The site on this ester cyclase from Hymenobacter posed a problem of mixed chemistry. Its strands exposed aliphatic and aromatic side chains among glutamates and lysines, with helices and loops alongside, so a binder had to cover nonpolar surface while accommodating charged groups that are costly to remove from water.

The target sequence: MSPVAQLVQEYIEVIWNQQRFDQLPRLLHPDYHDHSLPPALPTTAAGTEAWVRGTSASFEHRTTIDEQVSEGEKTMLKIRMHLTHIGEWRGIAATGRTVEAVGYRYFRLEDGKIREHWTLLDGNAIENQLTVAEQGCKIQE

The starting design, a minibinder of 77 residues: MSEEEEEEEILRKLERVDPRASWLRRIFEKVSPKMRRLMLEMFKLFLRQLEENERGEEGGLFSNFNGFGFDDDDDDD

Structure prediction before any mutation:
């Protein structure tokens, strides 16, 4: 596995799964820019930390990688988030349900660190799973 | 419609929604078919979410790219 591919996998494990934010300076370039964070958050490592902490307030979560393509200094991931709904999210009080969502992350590396990131997670799929009528899988609303 | 025609239509739709999509097009044009396929999956997901969230949408393109987080408000008044 290339150092580039390994670094991105380490970012997923250390920051998202283990939430060891003291490791952000080792993984992210000093001029890191996240293009996909909400406007209220900084585009920097601090914004990334806030995003992960906000996610953890609503969900116990773990990210796995379904597919990875790394070419030169670019990496694209198809990820899967495994979530347990433990706190309020999108106006939905904690349900205790375990759900999954697919997402995508794009990274560009520079000088052996992550320099840029784009992401999209299927939040509507999460919401649909949290509001589905029980075992029947019927959507009444 | 050919695959190339579908790709171009998706890219044009993105660019109409957010000027930063021109940046994404340039990346898309420089990467391999394997990476392009994943990027297209992401673009299609974004466009589908945009259509699903049409009313009450906030933050434009970038709030939907992270689809997950603090903003749980459907500001419909």
């Amino acid at each position: 596995m290339s150092p580039v591919a390994q670094l991105v996998q380490e970012y997923i494990e250390v920051i998202w799964n283990q939430q060891r934010f003291d490791q952000l300076p080792r993984l992210l370039h000093p001029d890191y820019h996240d293009h996909s964070l909400p406007p209220a958050l900084p585009t920097t490592a601090a914004g990334t930390e806030a995003w992960v902490r906000g996610t953890s307030a609503s969900f116990e979560h773990r990210t796995t990688i379904d597919e990875q393509v790394s070419e030169g200094e670019k990496t694209m991931l198809k990820i899967r988030m495994h979530l347990t709904h433990i706190g309020e999210w999108r106006g939905i009080a904690a349900t205790g349900r375990t759900v999954e969502a697919v997402g995508y992350r794009y990274f560009r590396l520079e000088d052996g660190k992550i320099r840029e990131h784009w992401t999209l997670l299927d939040g509507n799929a999460i919401e649909n799973q949290l509001t589905v009528a029980e075992q029947g899988c019927k959507i009444q609303e | 419609m050919s695959e190339e025609e579908e790709e171009e239509e998706i890219l044009r739709k993105l660019e109409r929604v957010d000027p930063r999509a021109s940046w994404l097009r340039r990346i898309f044009e420089k990467v391999s078919p394997k990476m392009r396929r994943l990027m297209l999956e992401m673009f299609k997901l974004f466009l589908r979410q945009l259509e699903e969230n049409e009313r009450g949408e906030e933050g434009g393109l970038f709030s939907n790219f992270n689809g997950f987080g603090f903003d749980d408000d459907d500001d419909d008044d």

Every structure and every effect on binding described here was computed, not measured. Each candidate was made from the current lead, the best design up to that point. Target residues are labelled as such, and all others belong to the binder.

## Candidate 1: S32G and F65S

Both positions lay in loops. S32 hydrogen-bonded to target E71 through side chain and backbone, while F65 rested on target L120 and paired its backbone with that of target L121. The substitutions boosted predicted affinity, and this candidate became the current lead. G32 kept the backbone bond, but S65 only grazed target S36 and L120. These reduced contacts did not explain the gain, and neither substitution could be credited alone.

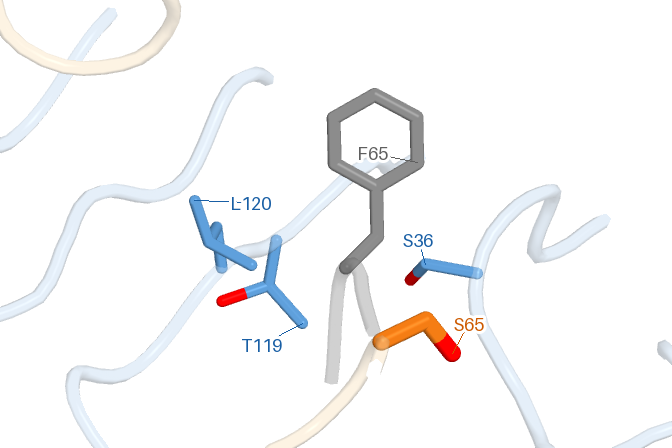
F65S beside target S36, T119 and L120, with the old side chain gray, the new one orange and target residues blue. The close-ups each come from a single predicted structure, whose polar contacts are dashed; only those that persist from model to model count as bonds in the text.

## Candidate 2: M42I and D72E

M42, in helix 3, lay against target M76, Y104, W118 and L120; loop residue D72 had no lasting partner. The pair was worth a look because it severely impaired predicted binding. I42 no longer reached target L120, and E72 merely brushed target R90. A shorter, branched side chain may have fitted less well than flexible methionine.

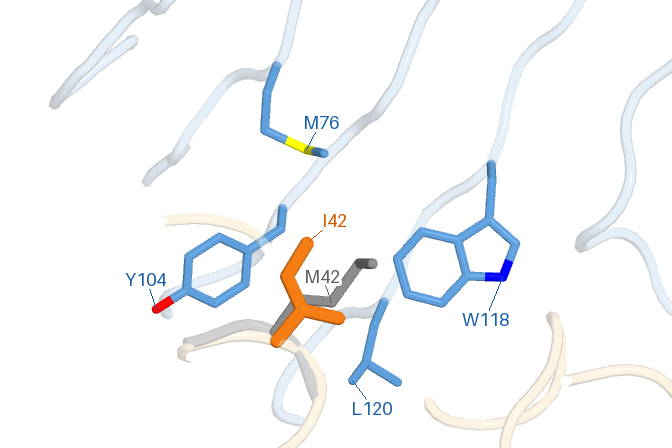
M42I among target M76, Y104, W118 and L120.

## Candidate 3: I27L, L40I and M42Q

I27, in helix 2, touched target Y106, L40 made no steady contact, and M42 occupied its nonpolar patch. Had these substitutions been adopted, the target would have been held far more weakly, according to the prediction. The binder shifted, with L27 still on target Y106 and I40 still free. Q42 hydrogen-bonded to target K78 and Y104 but left target M76, W118 and L120, suggesting that polar bonds did not repay the lost packing.

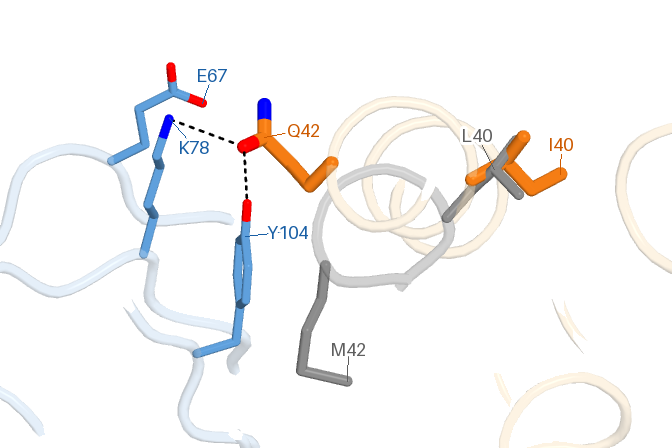
M42Q and L40I with target E67, K78 and Y104, the old binder superimposed on the new pose.

## Candidate 4: K34R and M35I

Early in helix 3, K34 leaned on target V69, and M35 nestled among target V69, E71, K74, T75 and M76. The modelled complex was likely no different in strength from that of the current lead, which was retained. In a shifted pose, both new residues made backbone hydrogen bonds to target E71, and I35 kept the methionine's partners except target T75. Another hydrophobic side chain thus seemed acceptable at 35.

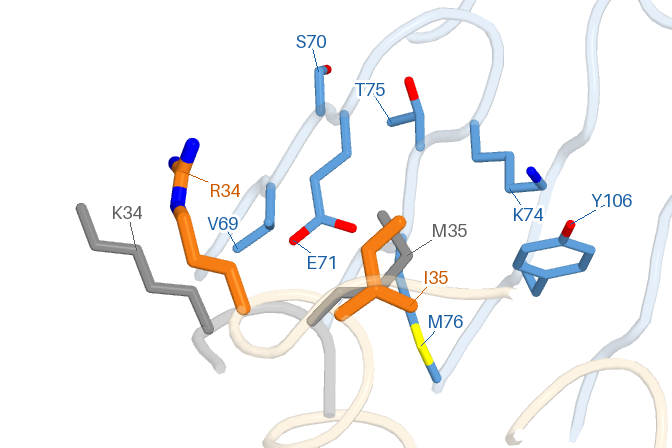
M35I and K34R near target V69, E71, K74, T75 and M76.

## Candidate 5: K30S, F46N and R48K

K30, in helix 2, had no steady partner; in helix 3, F46 lay on target L120 and R48 skimmed target D122. With this variant, predicted affinity increased, and all three substitutions passed into the current lead. S30 hydrogen-bonded to target K74, on which V31 no longer packed. N46 stayed on target L120, and K48 was free. The new bond, or removing a positive charge near target K74, may have helped, but no substitution was tested alone.

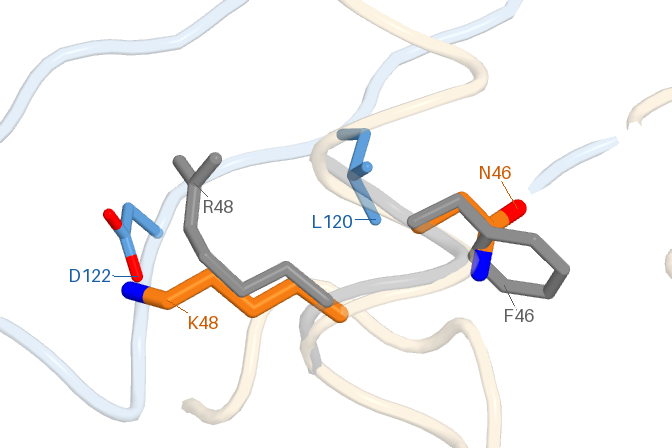
F46N and R48K with target L120 and D122.

## Candidate 6: L24I, L45F and E58N

L24, in helix 2, touched target W118; L45, in helix 3, met target Y104, L120 and D122; loop residue E58 grazed target E127. When binding was computed, the variant bound far less strongly than the current lead. I24 and F45 kept the same partners, and N58 brushed target R90 and N124, but the binder moved. The bulkier ring may have displaced it, although the contacts gave no clear explanation.

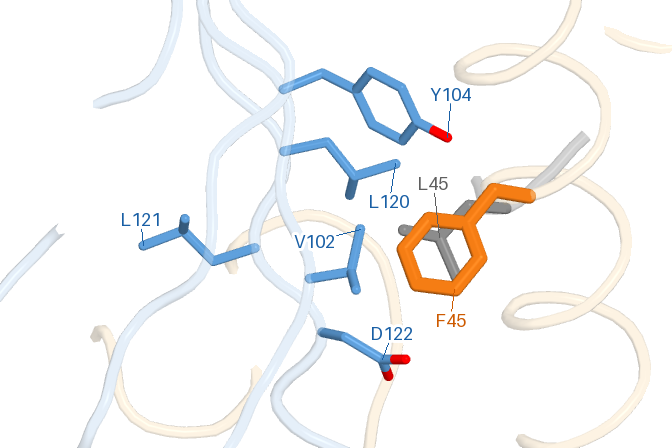
L45F beside target Y104, L120 and D122.

## Candidate 7: F62Y and S63N

Neither F62 nor S63, both loop residues, engaged the target steadily. The substitutions spared predicted affinity and were not carried forward. Y62 and N63 were equally unengaged, which probably explained the indifference.

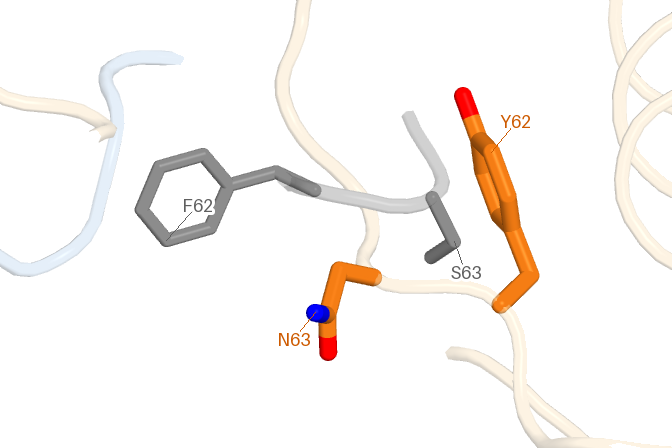
F62Y and S63N, the old binder superimposed on the new pose, with no target residue near enough to draw.

## Candidate 8: R20Q and W23D

In helix 2, R20 bonded to the backbone of target H35 and lay on target W118. W23 contacted target H35, Y106 and W118 and hydrogen-bonded to target E116. The pair merited attention because it hardly moved predicted binding; the current lead stayed. D23 barely reached the target, but Q20 hydrogen-bonded to target H35 and W118, and a shift brought I27 onto target W118. These contacts may have offset the missing tryptophan.

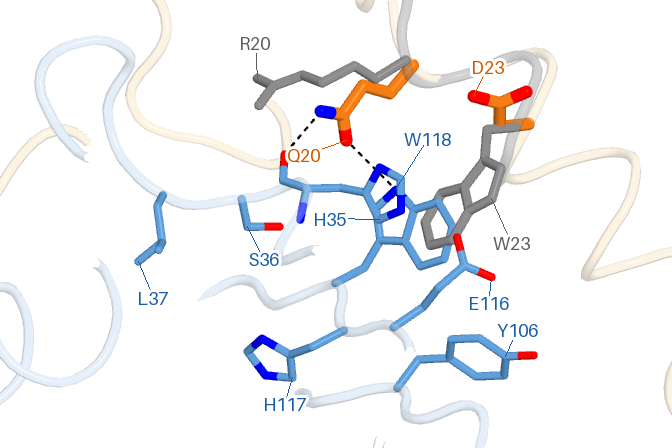
R20Q and W23D near target H35, Y106, E116 and W118.

## Candidate 9: L38P and M42R

L38 rested on target E67, V69 and M76, one helical turn from M42 and its nonpolar patch. With both substitutions adopted, the target was expected to be held far more weakly. No reliable pose emerged, so new contacts could not be read. Proline may have disrupted helix 3, and arginine would have brought a charge onto hydrophobic surface.

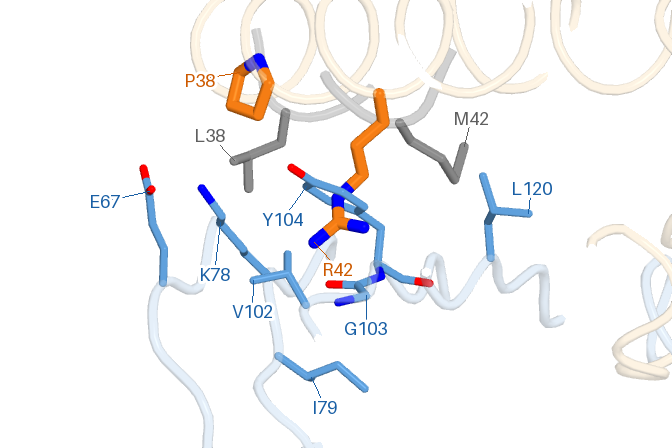
M42R and L38P superimposed on the earlier design's pose, near target E67, K78, Y104 and L120.

## Candidate 10: M39A and F68D

M39, in helix 3, touched target M76, while loop residue F68 sat among target W51, T55, F59, M81, W89 and L121. The modelled complex was likely much looser than with the current lead. The binder shifted, and A39 still reached target M76, but D68 had no stable contact. Carboxylate is a poor partner for an aromatic pocket, so loss of the ring was the more plausible cause.

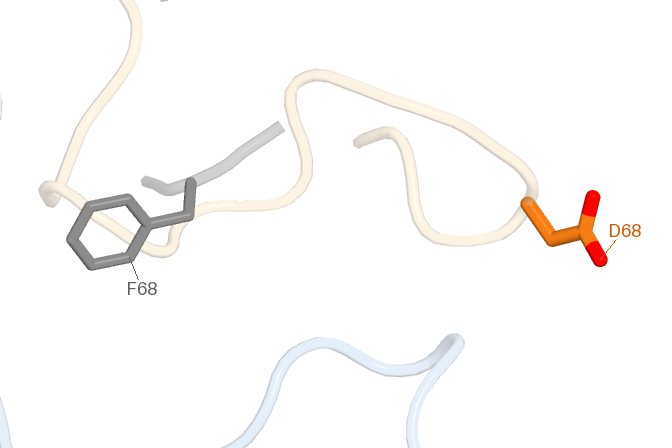
F68D, the old binder superimposed on the new pose, with no target residue within drawing range.

## Candidate 11: M35E, E58A and N66G

M35 lay in its niche beside target E71, and E58 grazed target E127. Loop residue N66 touched target W51 and bonded to the backbone of target L121. With this variant, predicted affinity fell steeply. In the altered pose, A58 and G66 were disengaged, and E35 packed only on target V69, with its charge close to target E71. Repulsion and lost packing probably contributed, as may the loss of N66.

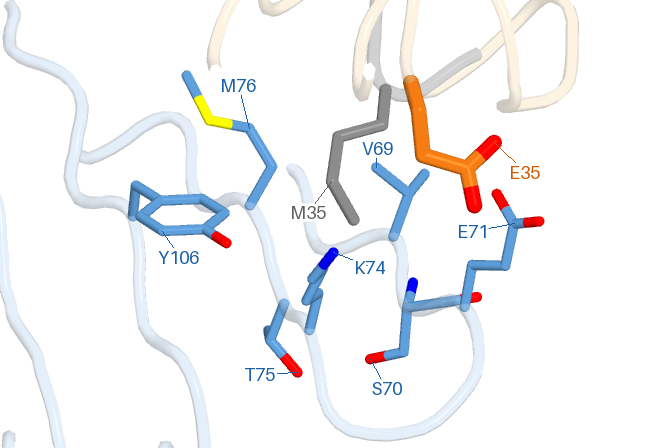
M35E with target V69, E71, K74 and M76.

## Candidate 12: V31M and M35E

Loop residue V31 lightly touched target E71 and K74, which also lined the niche of M35. Assessed computationally, the variant bound much less strongly than the current lead. The binder shifted and M31 reached target Y106, while E35 lost its packing and again approached target E71. A second large loss, with different accompanying substitutions, strengthened the case against glutamate here.

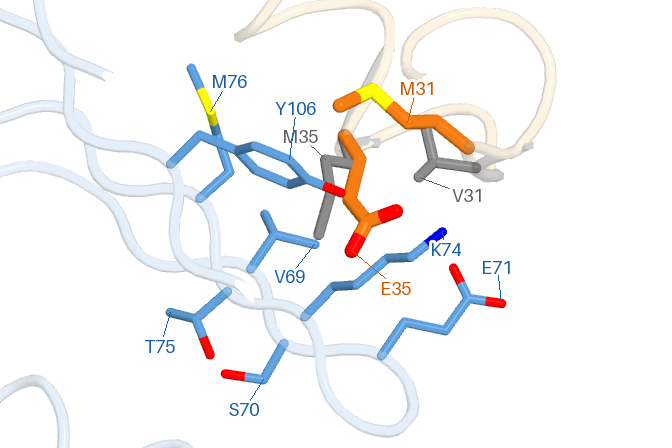
M35E and V31M near target V69, E71, K74 and Y106.

## Candidate 13: R20Y, E41Y and M42L

R20 engaged target H35 and W118. In helix 3, E41 formed a salt bridge with target K78 and a hydrogen bond with target Y104, a ring that M42 also touched. The substitutions badly compromised predicted affinity. No trustworthy pose was obtained, leaving the cause unresolved, although tyrosine could not have preserved the salt bridge.

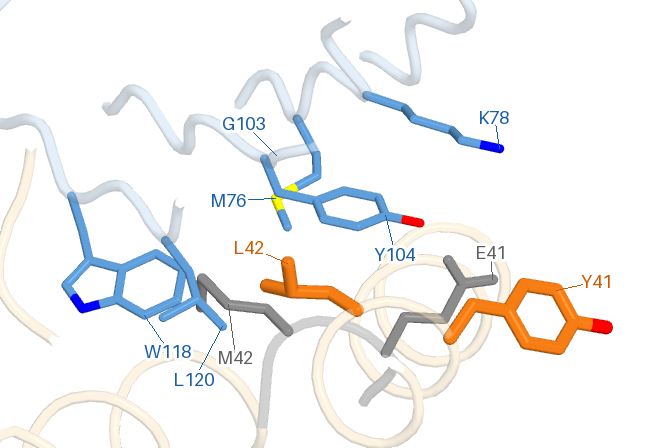
M42L and E41Y with target M76, K78, Y104, W118 and L120.

## Candidate 14: W23H, G59L and F70D

W23 spanned target H35, Y106, E116 and W118. In the loop, G59 skimmed target N124, and F70 skimmed target P38 and W51. This set was instructive because it left predicted binding about level; it was not kept. The pose changed, with H23 still bonded to target E116 and resting on target W118, L59 grazing target R90, and D70 free. Tryptophan again seemed dispensable at 23.

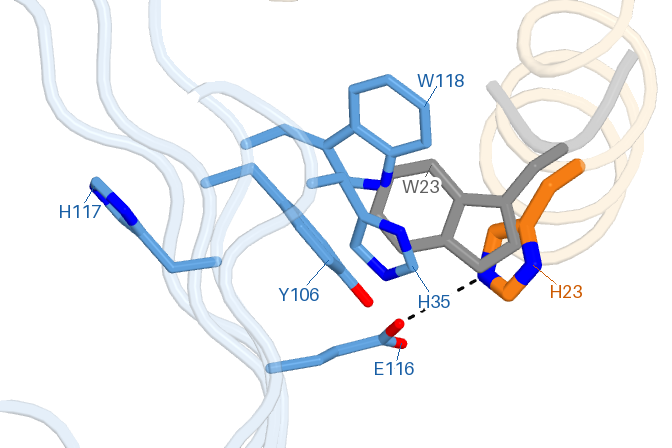
W23H beside target H35, Y106, E116 and W118.

## Candidate 15: I27Y, E41Y and E52K

I27 lay on target Y106, E41 bonded to target K78 and Y104, and E52, late in helix 3, hydrogen-bonded to target N124. Adopting these substitutions was predicted to weaken the hold on the target greatly. Y27 switched to target E116 and W118, and K52 touched target N124 and bonded to target N128. Y41 retained only packing on target Y104, so the lost polar pairing was a reasonable suspect, though not an isolated one.

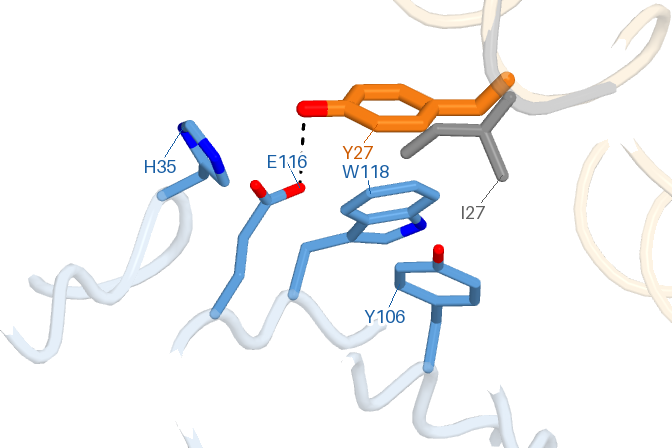
I27Y near target H35, Y106, E116 and W118.

## Candidate 16: D18K and M35T

D18 only brushed target W118, whereas M35 filled the niche between target V69 and M76. The computed complex was likely looser than with the current lead. The binder moved, K18 had no steady partner, and T35 hydrogen-bonded to target E71 while packing only on target M76. Threonine probably covered too little surface, though its lack of charge may explain why the loss was milder than in the glutamate variants.

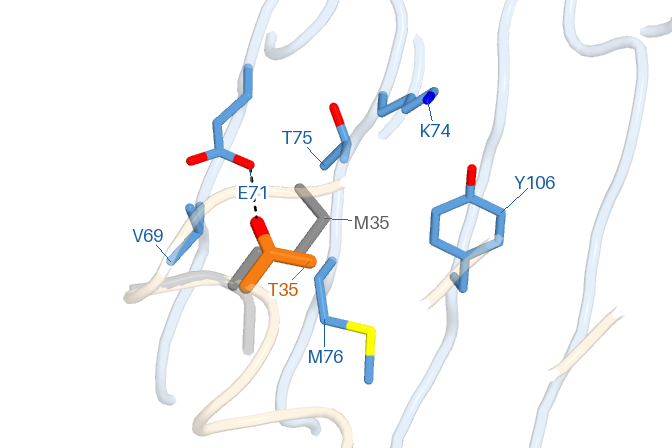
M35T with target V69, E71, K74 and M76.

## Candidate 17: N46Q and E58Q

N46 rested on target L120, and E58 lay at the fringe by target E127. The variant's predicted affinity roughly matched that of the current lead, which remained in place. Despite a shift, Q46 stayed on target L120 and Q58 only skimmed target E127 and N128, so these conservative changes apparently altered little that mattered.

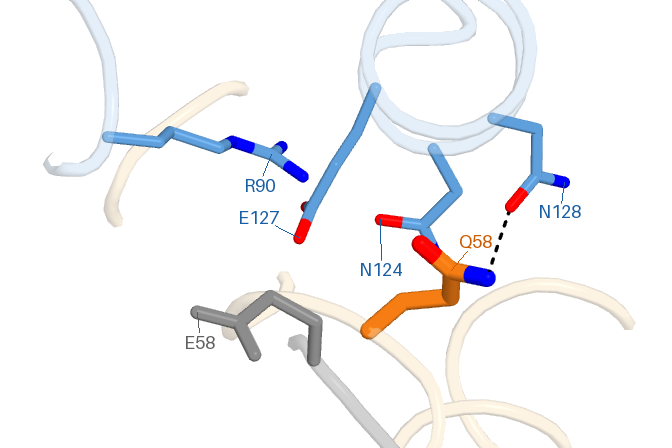
E58Q near target R90, N124, E127 and N128.

## Candidate 18: I27L, G32L and F68Q

I27 touched target Y106, the G32 backbone bonded to target E71, and F68 filled the aromatic pocket. In the prediction, this variant bound less strongly than the current lead. The pose shifted, L27 kept its partner, and L32 traded the hydrogen bond for packing on target E71. Q68 left the pocket, as aspartate had, which suggested that polar side chains could not replace the ring.

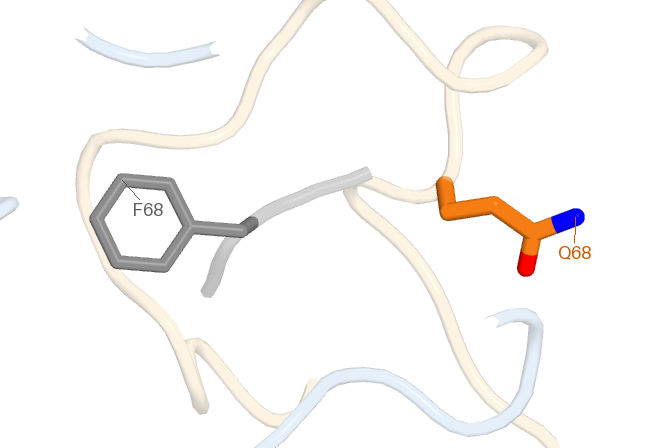
F68Q, the old binder superimposed on the new pose, with no target residue close enough to show.

## Candidate 19: M35Q and E41W

M35 occupied its niche around target V69 and M76, and E41 paired with target K78 and Y104. The substitutions sharply compromised predicted affinity. In a shifted pose, Q35 kept target V69 and bonded to target Y106 but left the rest of the niche. W41 lay against target K78, G103 and Y104 without the former polar bonds. Each position had plausibly received the opposite chemistry to what its surroundings favored.

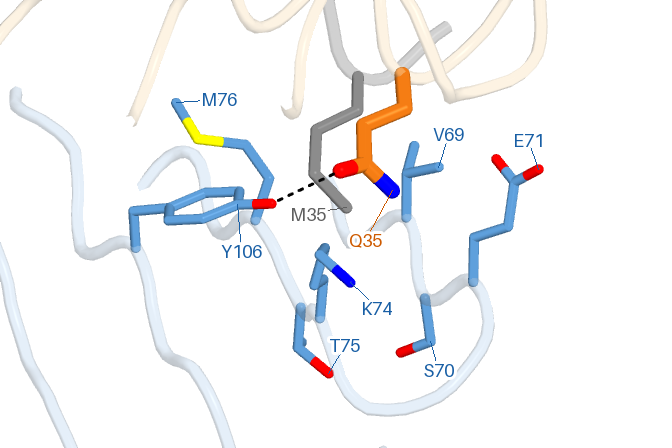
M35Q among target V69, E71, M76 and Y106.

## What the target favored

The best design overall was candidate 5, which carried K30S, S32G, F46N, R48K and F65S and was predicted to bind better than the start.

Its sequence: MSEEEEEEEILRKLERVDPRASWLRRIFESVGPKMRRLMLEMFKLNLKQLEENERGEEGGLFSNSNGFGFDDDDDDD

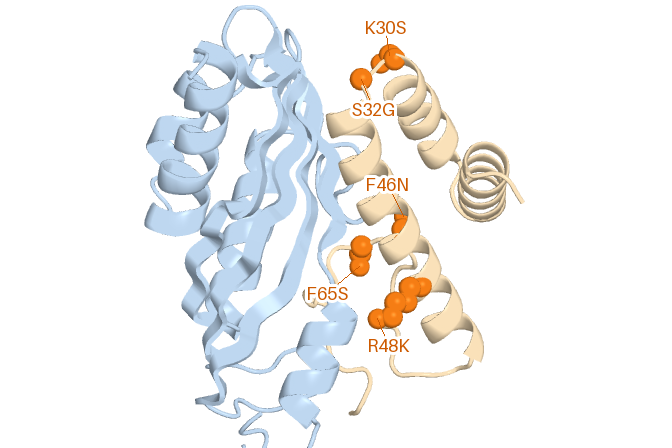
The whole final complex, with the target pale blue, the binder pale orange and side chains that differ from the start as orange spheres.

The predictions favored a hydrophobic face on helix 3, formed by M35, L38, M39, M42 and L45, laid across target V69, M76, Y104 and L120. Position 35 suited methionine or isoleucine. Every candidate that replaced M42 fared far worse, although each carried other substitutions too. Beside this face, the predictions favored glutamate at 41, paired with target K78 and Y104, and in the loop they favored phenylalanine at 68, inside the pocket around target W51 and F59.

Polar contacts completed the modelled rim: S30 with target K74, the G32 backbone with target E71, R37 with target E67, and E52 with target N124. Helix 2 covered target Y106 and W118 but tolerated smaller polar residues at 23, and loop positions 62, 63 and 70 also accepted change. The predictions argued against polar or charged residues at 35, 42 and 68, especially an acid beside target E71, and against aromatics at 41. More tentatively, they disfavored proline within helix 3 and added bulk at 45.